# A minibinder against an Acinetobacter DUF4143 protein

The target is a DUF4143 domain-containing protein from Acinetobacter. Its binding site consists mainly of one helix and a neighbouring loop.

Target sequence: MKTIEELGILFSSHKYRFYNEKDLQLAIEQMFIANEIPYEREVRLSNKDIIDFTVELDVGKVGVELKIDGARNALLRQINRYLSHDSIKALYVVGTPYWVNNIPIQLNNKFIYRHRILVGVF

Starting binder, 63 residues: NNIMTEEEFFQAIYDDAMEQIRKKARGDLKKTRAIVADVLSDAQIAFGDGFDEEQREALLGLI

Predicted structure:
Amino acid sequence: MKTIEELGILFSSHKYRFYNEKDLQLAIEQMFIANEIPYEREVRLSNKDIIDFTVELDVGKVGVELKIDGARNALLRQINRYLSHDSIKALYVVGTPYWVNNIPIQLNNKFIYRHRILVGVF
Amino acid sequence: NNIMTEEEFFQAIYDDAMEQIRKKARGDLKKTRAIVADVLSDAQIAFGDGFDEEQREALLGLI
């Protein structure tokens, strides 16, 4: 089982080629497969909550949500709903928006980890 | 440290509700009521017993 720290290193050590959010999902899935990370895709948590991935790490089931657009405050509502499910131990947000690193590190007494994918700098 | 207070989180929820109403409802009362209903549900999840009447009335006031 990988740790959350090892997963973070994997997110930052791969280059993701994508045109849209679906392409990013496929690229992340290939990284999980290549590194033998147990995962599920498009996991329904409730009638209105579908999370992009869950992964099995040493701490248990961790959600992974991908964003290439949208607003921070809308994602905060979504994060809060996801973390209200007892099966989800923590959340990893991976995305391109500048505000990804401005997401709080904790909601609902559960940790939130963030990885910003940099695109088109300089 | 990036820890958000309950007051800050309520403000984020309120601000998102205003933006969703502006962008998606655009004056349609039925769409506005639907957005506010979703926001009230999310606020209940976020704050539980701490979701008070003043907060509820502030969100309903967006209709």

The target helix presents nonpolar L76, polar N73 and N80, and positively charged R77 and R81. The loop adds nonpolar P104, I105 and L107. All structures and binding outcomes here come from computation, with no experiment behind them.

Each variant is made from the template, the best design so far, and compared with it. Edits always name binder residues.

## The N-terminal loop and the helix edges

The first variant combines N2W and M4Y in the binder's N-terminal loop. N2 shares a backbone hydrogen bond with target I105, while M4 rests against target L76 and P104. The variant is expected to be a much weaker binder, and it cannot be placed reliably on the target. The aromatic rings may be too bulky, though either edit could be responsible.

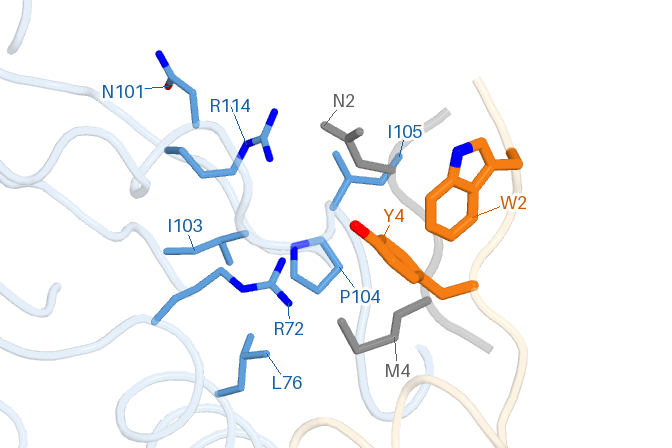
N2W and M4Y overlaid on the template's pose near target L76, P104 and I105, with old side chains gray, new ones orange and target residues blue. In every panel, a dashed line is a polar contact in that particular model; the text counts only contacts that most of the models share.

A46S adds a hydroxyl to a helix 2 alanine that grazes target N80. A much weaker binder is expected, with no dependable binding geometry. One possibility is that the hydroxyl loses water without finding a hydrogen-bond partner.

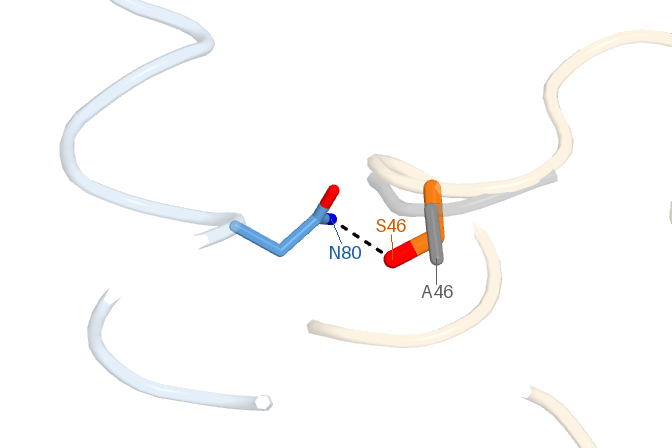
A46S beside target N80.

In helix 1, I13F replaces an isoleucine in light contact with target R77. This variant is expected to bind far more weakly, and its placement is uncertain. A rigid ring may not fit where isoleucine does.

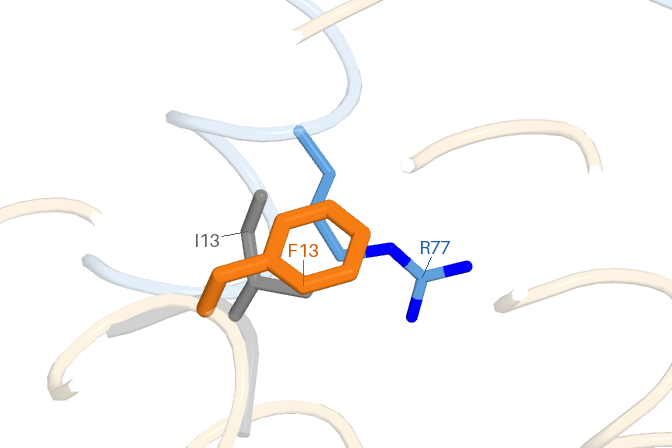
I13F overlaid on the template's pose near target R77.

D38E lengthens a helix 2 aspartate that brushes target K48 and R77, and comes with A46S at the edge of target N80. The pair is expected to make a much weaker binder, with no clear docking arrangement. Since A46S is damaging alone, this says little about D38E.

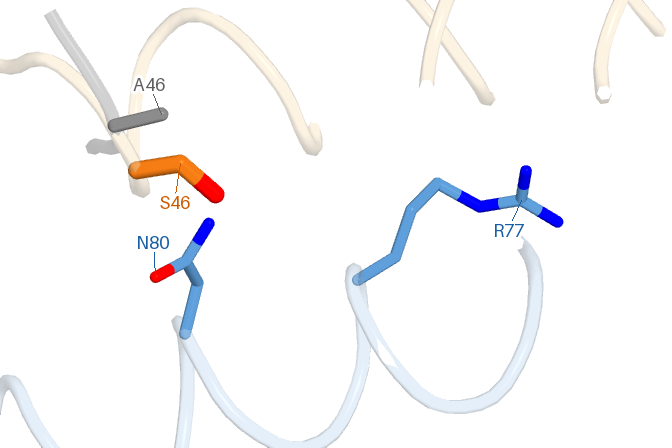
A46S with target R77 and N80.

## Facing the target helix

A12V enlarges a helix 1 alanine that sits against target N73. The variant is expected to be a much stronger binder and becomes the template. Valine keeps the N73 contact and also reaches target L76. Its extra methyl groups probably bury nonpolar surface that alanine is too short to cover.

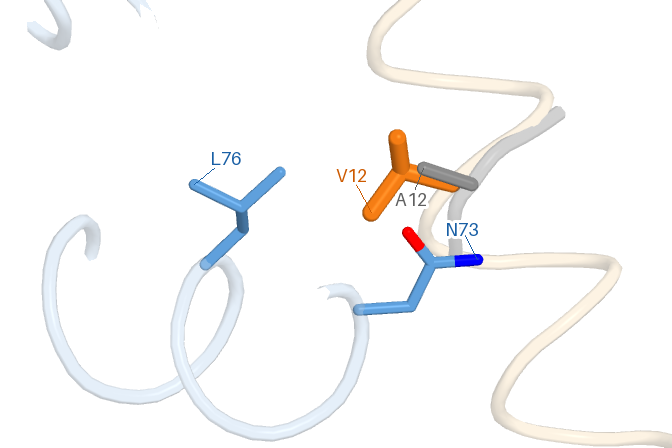
A12V beside target N73 and L76.

I45N changes a helix 2 isoleucine that skims target N80, R81, S84 and N108. The expected result is a weaker binder, so I45 stays. The asparagine hydrogen-bonds to target S84, and binder D42 gains a salt bridge to target K48. Such polar contacts compete with water and may not repay the loss of a nonpolar side chain that also suits a helix better.

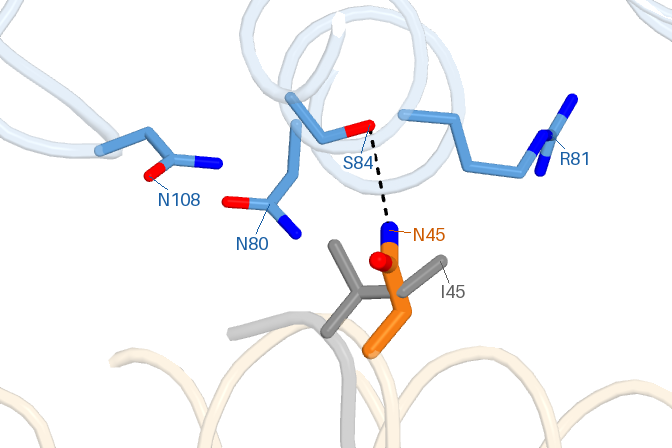
I45N among target N80, R81, S84 and N108.

I3E alters a loop residue lying against target I105, while its partner A43M alters a helix 2 residue with no lasting target contact. Together they are expected to give a much weaker binder. E3 only brushes target Q106 and N109, and M43 still has no steady partner. Lost packing against I105 is a plausible cause, but methionine could also disturb the binder's fold.

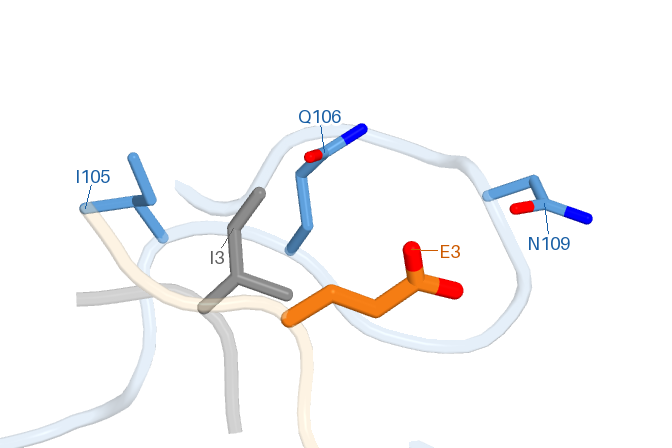
I3E near target I105, Q106 and N109.

D42S and A46F both fall in helix 2. D42 forms salt bridges with target R77 and R81 and leans on R81, while A46 grazes target N80. This variant is expected to be a much weaker binder and has no trustworthy pose. Losing the charge, crowding the interface with a ring, or both could explain it.

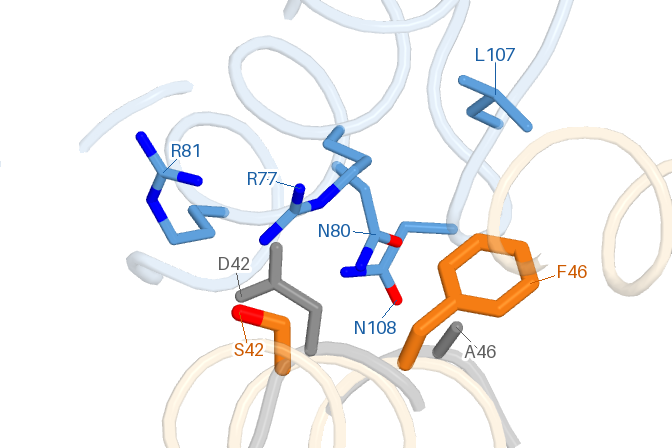
D42S and A46F overlaid on the template's pose near target R77, N80 and R81.

## The nonpolar patch and the target loop

F9N replaces the helix 1 ring that nestles against target L76, N80 and L107. Binding is expected to be far weaker, and the complex is poorly defined. This single edit suggests that F9 is a hydrophobic anchor that a small polar amide cannot replace.

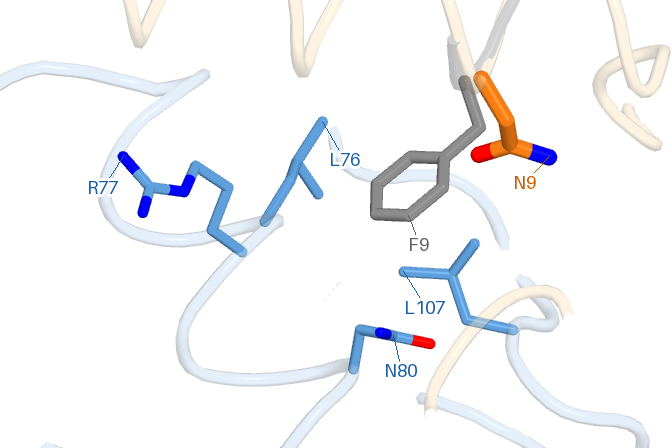
F9N overlaid on the template's pose near target L76, N80 and L107.

M4G removes the side chain covering target L76 and P104, and I45W enlarges one that lightly meets target N80, R81, S84 and N108. The combination is expected to be a much weaker binder, without a reliable placement. Glycine may leave a gap and tryptophan may clash, but their effects cannot be separated.

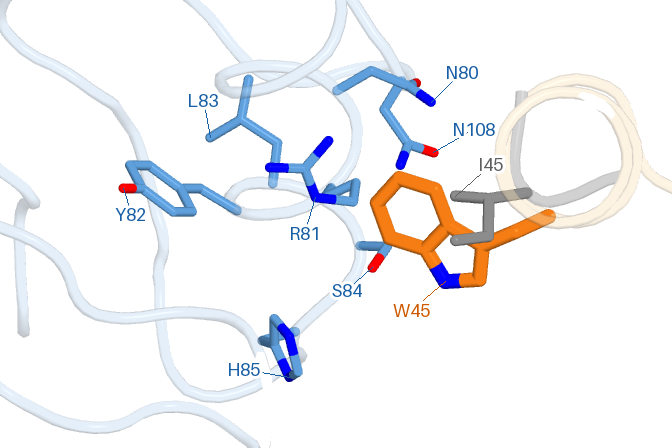
I45W overlaid on the template's pose near target N80, R81, S84 and N108.

M4E and V39D put acids in place of the methionine on target L76 and P104 and a helix 2 valine just touching target R77. A much weaker binder is expected, and its contacts are uncertain. Either edit might force a charge into nonpolar surroundings, where shedding water is costly.

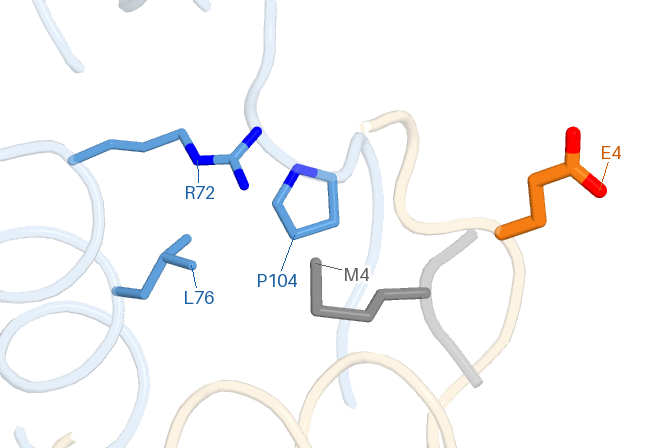
M4E near target R72, L76 and P104.

N1Q lengthens the binder's first residue, which has glancing contact with target I105 and R114. It is expected to bind about as well as the template and is not carried forward. Q1 settles against I105, but extra contact at a probably mobile chain end seems to add little.

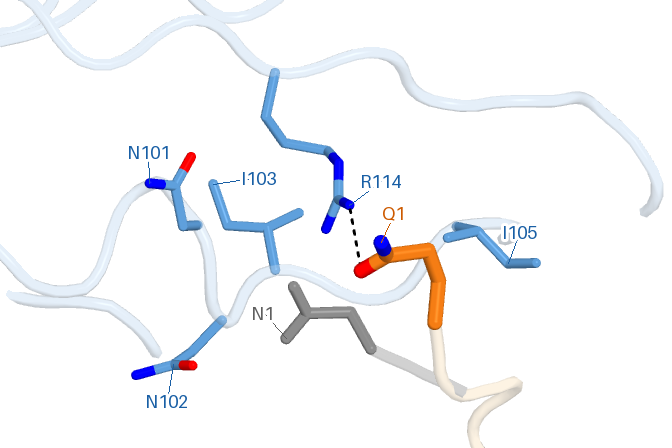
N1Q near target I105 and R114.

## Around the arginines and on the outer surface

E19D shortens a helix 1 residue with no persistent target contact, and V39A trims the valine at the fringe of target R77. This variant is expected to be a stronger binder, and both edits join A12V in the template. D19 remains out of steady contact and A39 still grazes R77, but binder I13 now rests against that arginine. The helices may settle more snugly around it, although neither edit can be credited alone.

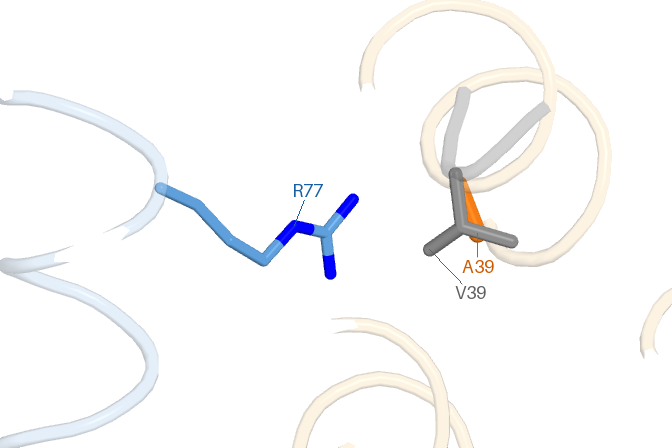
V39A beside target R77.

V12N puts an amide in place of the valine contacting target N73 and L76. The variant is expected to be a much weaker binder. N12 keeps both contacts and even hydrogen-bonds to the N73 backbone, so the contacts alone do not explain the loss. Taken with A12V, it suggests that this position rewards nonpolar bulk.

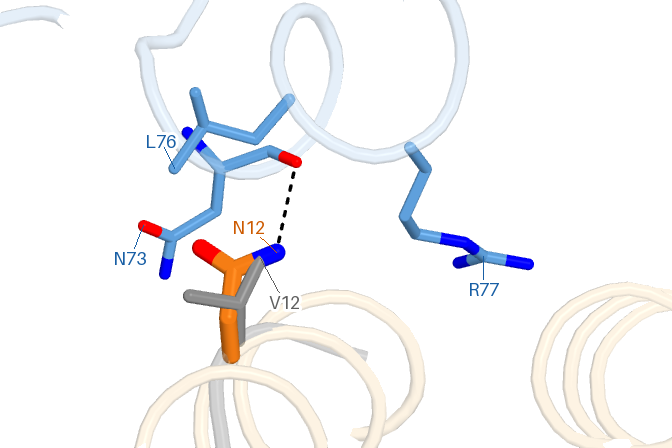
V12N with target N73, L76 and R77.

D16M and D42T make two acidic positions neutral. In helix 1, D16 lies against target N73, A74 and R77 and forms a salt bridge with R77, while D42 pairs with target R77 and R81. Expected binding is far weaker, with no well-defined pose. Lost charge pairing is the likely reason, though each edit's share is unknown.

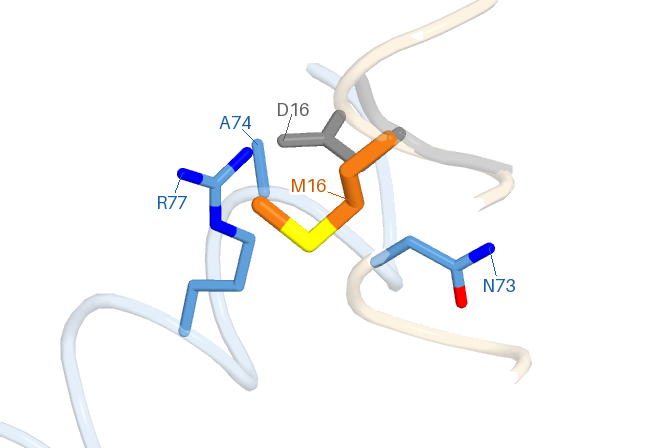
D16M overlaid on the template's pose near target N73, A74 and R77.

D52T changes a loop residue that has no regular contact with the target. An equally good binder, roughly, is expected, and the template stands. T52 also lacks a target partner, which fits the outcome, although binder I3 loses its packing against target I105.

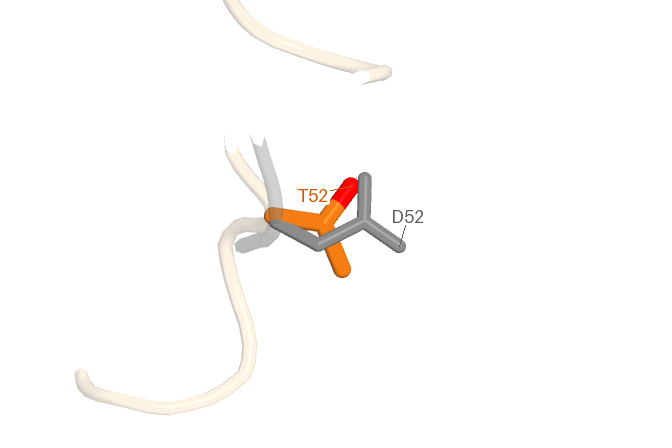
D52T, with no target residue close enough to draw.

R33I in helix 2 and E53K in helix 3 alter residues without sustained target contact. Expected binding is essentially unchanged, and neither edit is kept. Binder N1 no longer rests on target I105, but the new side chains stay out of the interface, which probably explains the tolerance.

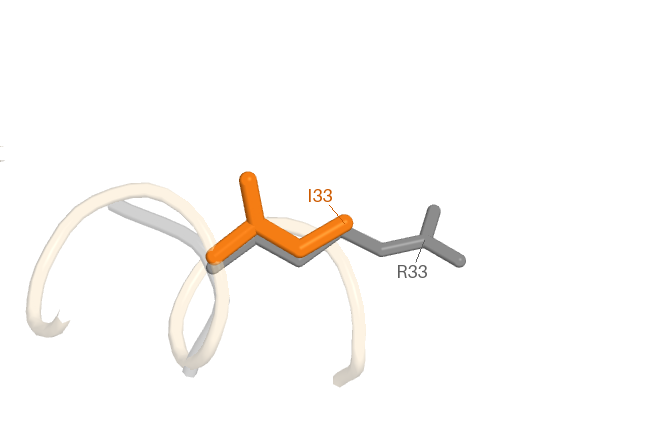
R33I, with no target residue within drawing distance.

Q20E in helix 1 and A39D in helix 2 introduce acids at positions that lightly touch target R77. The variant is expected to be a much weaker binder and cannot be positioned with confidence. Both variants containing D39 fare badly, hinting that a nearby arginine is not enough to accommodate this charge, but neither isolates the edit.

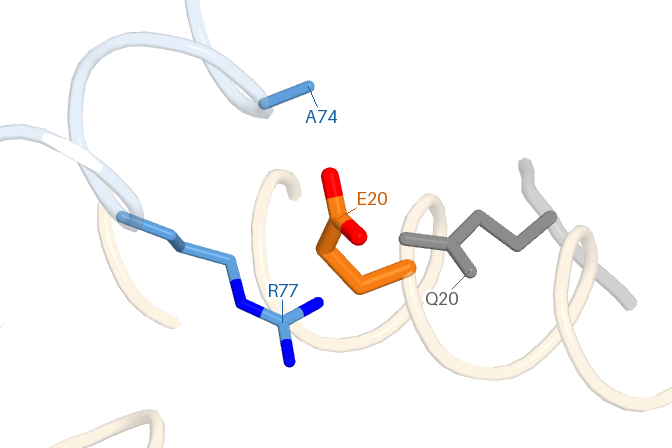
Q20E overlaid on the template's pose near target A74 and R77.

## The whole interface

The best design carries A12V, E19D and V39A. It has a confidently predicted interface and is expected to be a much stronger binder than the start.

Final sequence: NNIMTEEEFFQVIYDDAMDQIRKKARGDLKKTRAIVADALSDAQIAFGDGFDEEQREALLGLI

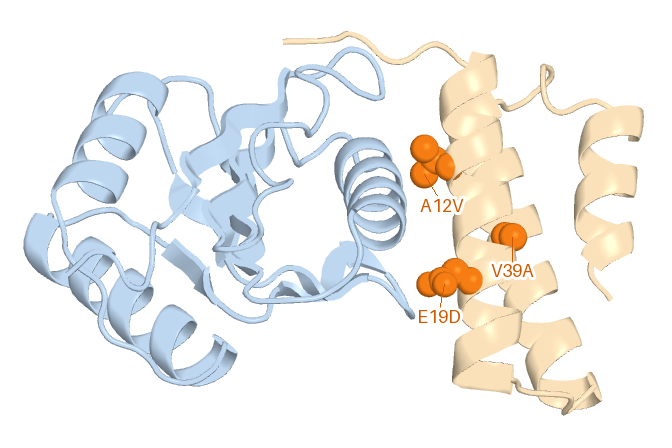
The final complex, with the target pale blue, the binder pale orange and the side chains changed by A12V, E19D and V39A as orange spheres.

The predictions favor nonpolar cover for target L76, supplied by binder M4, F9 and V12, with the clearest evidence for the ring at 9 and the valine at 12. Beside that patch, they favor acids at binder positions 16 and 42 to pair with target R77 and R81, while binder D38 meets target K48. The binder's N-terminal loop holds target I105 through the backbone of N2 and the side chain of I3.

At the binder's edges, the predictions favor isoleucine at 13 and 45, alanine at 46 and, less certainly, a small nonpolar residue at 39. They argue against polar replacements at 9, 12, 45 and 46, even where a hydrogen bond appears, and against a ring at 13. Paired edits also caution against removing the central aspartates or adding acids at 3, 4 and 39.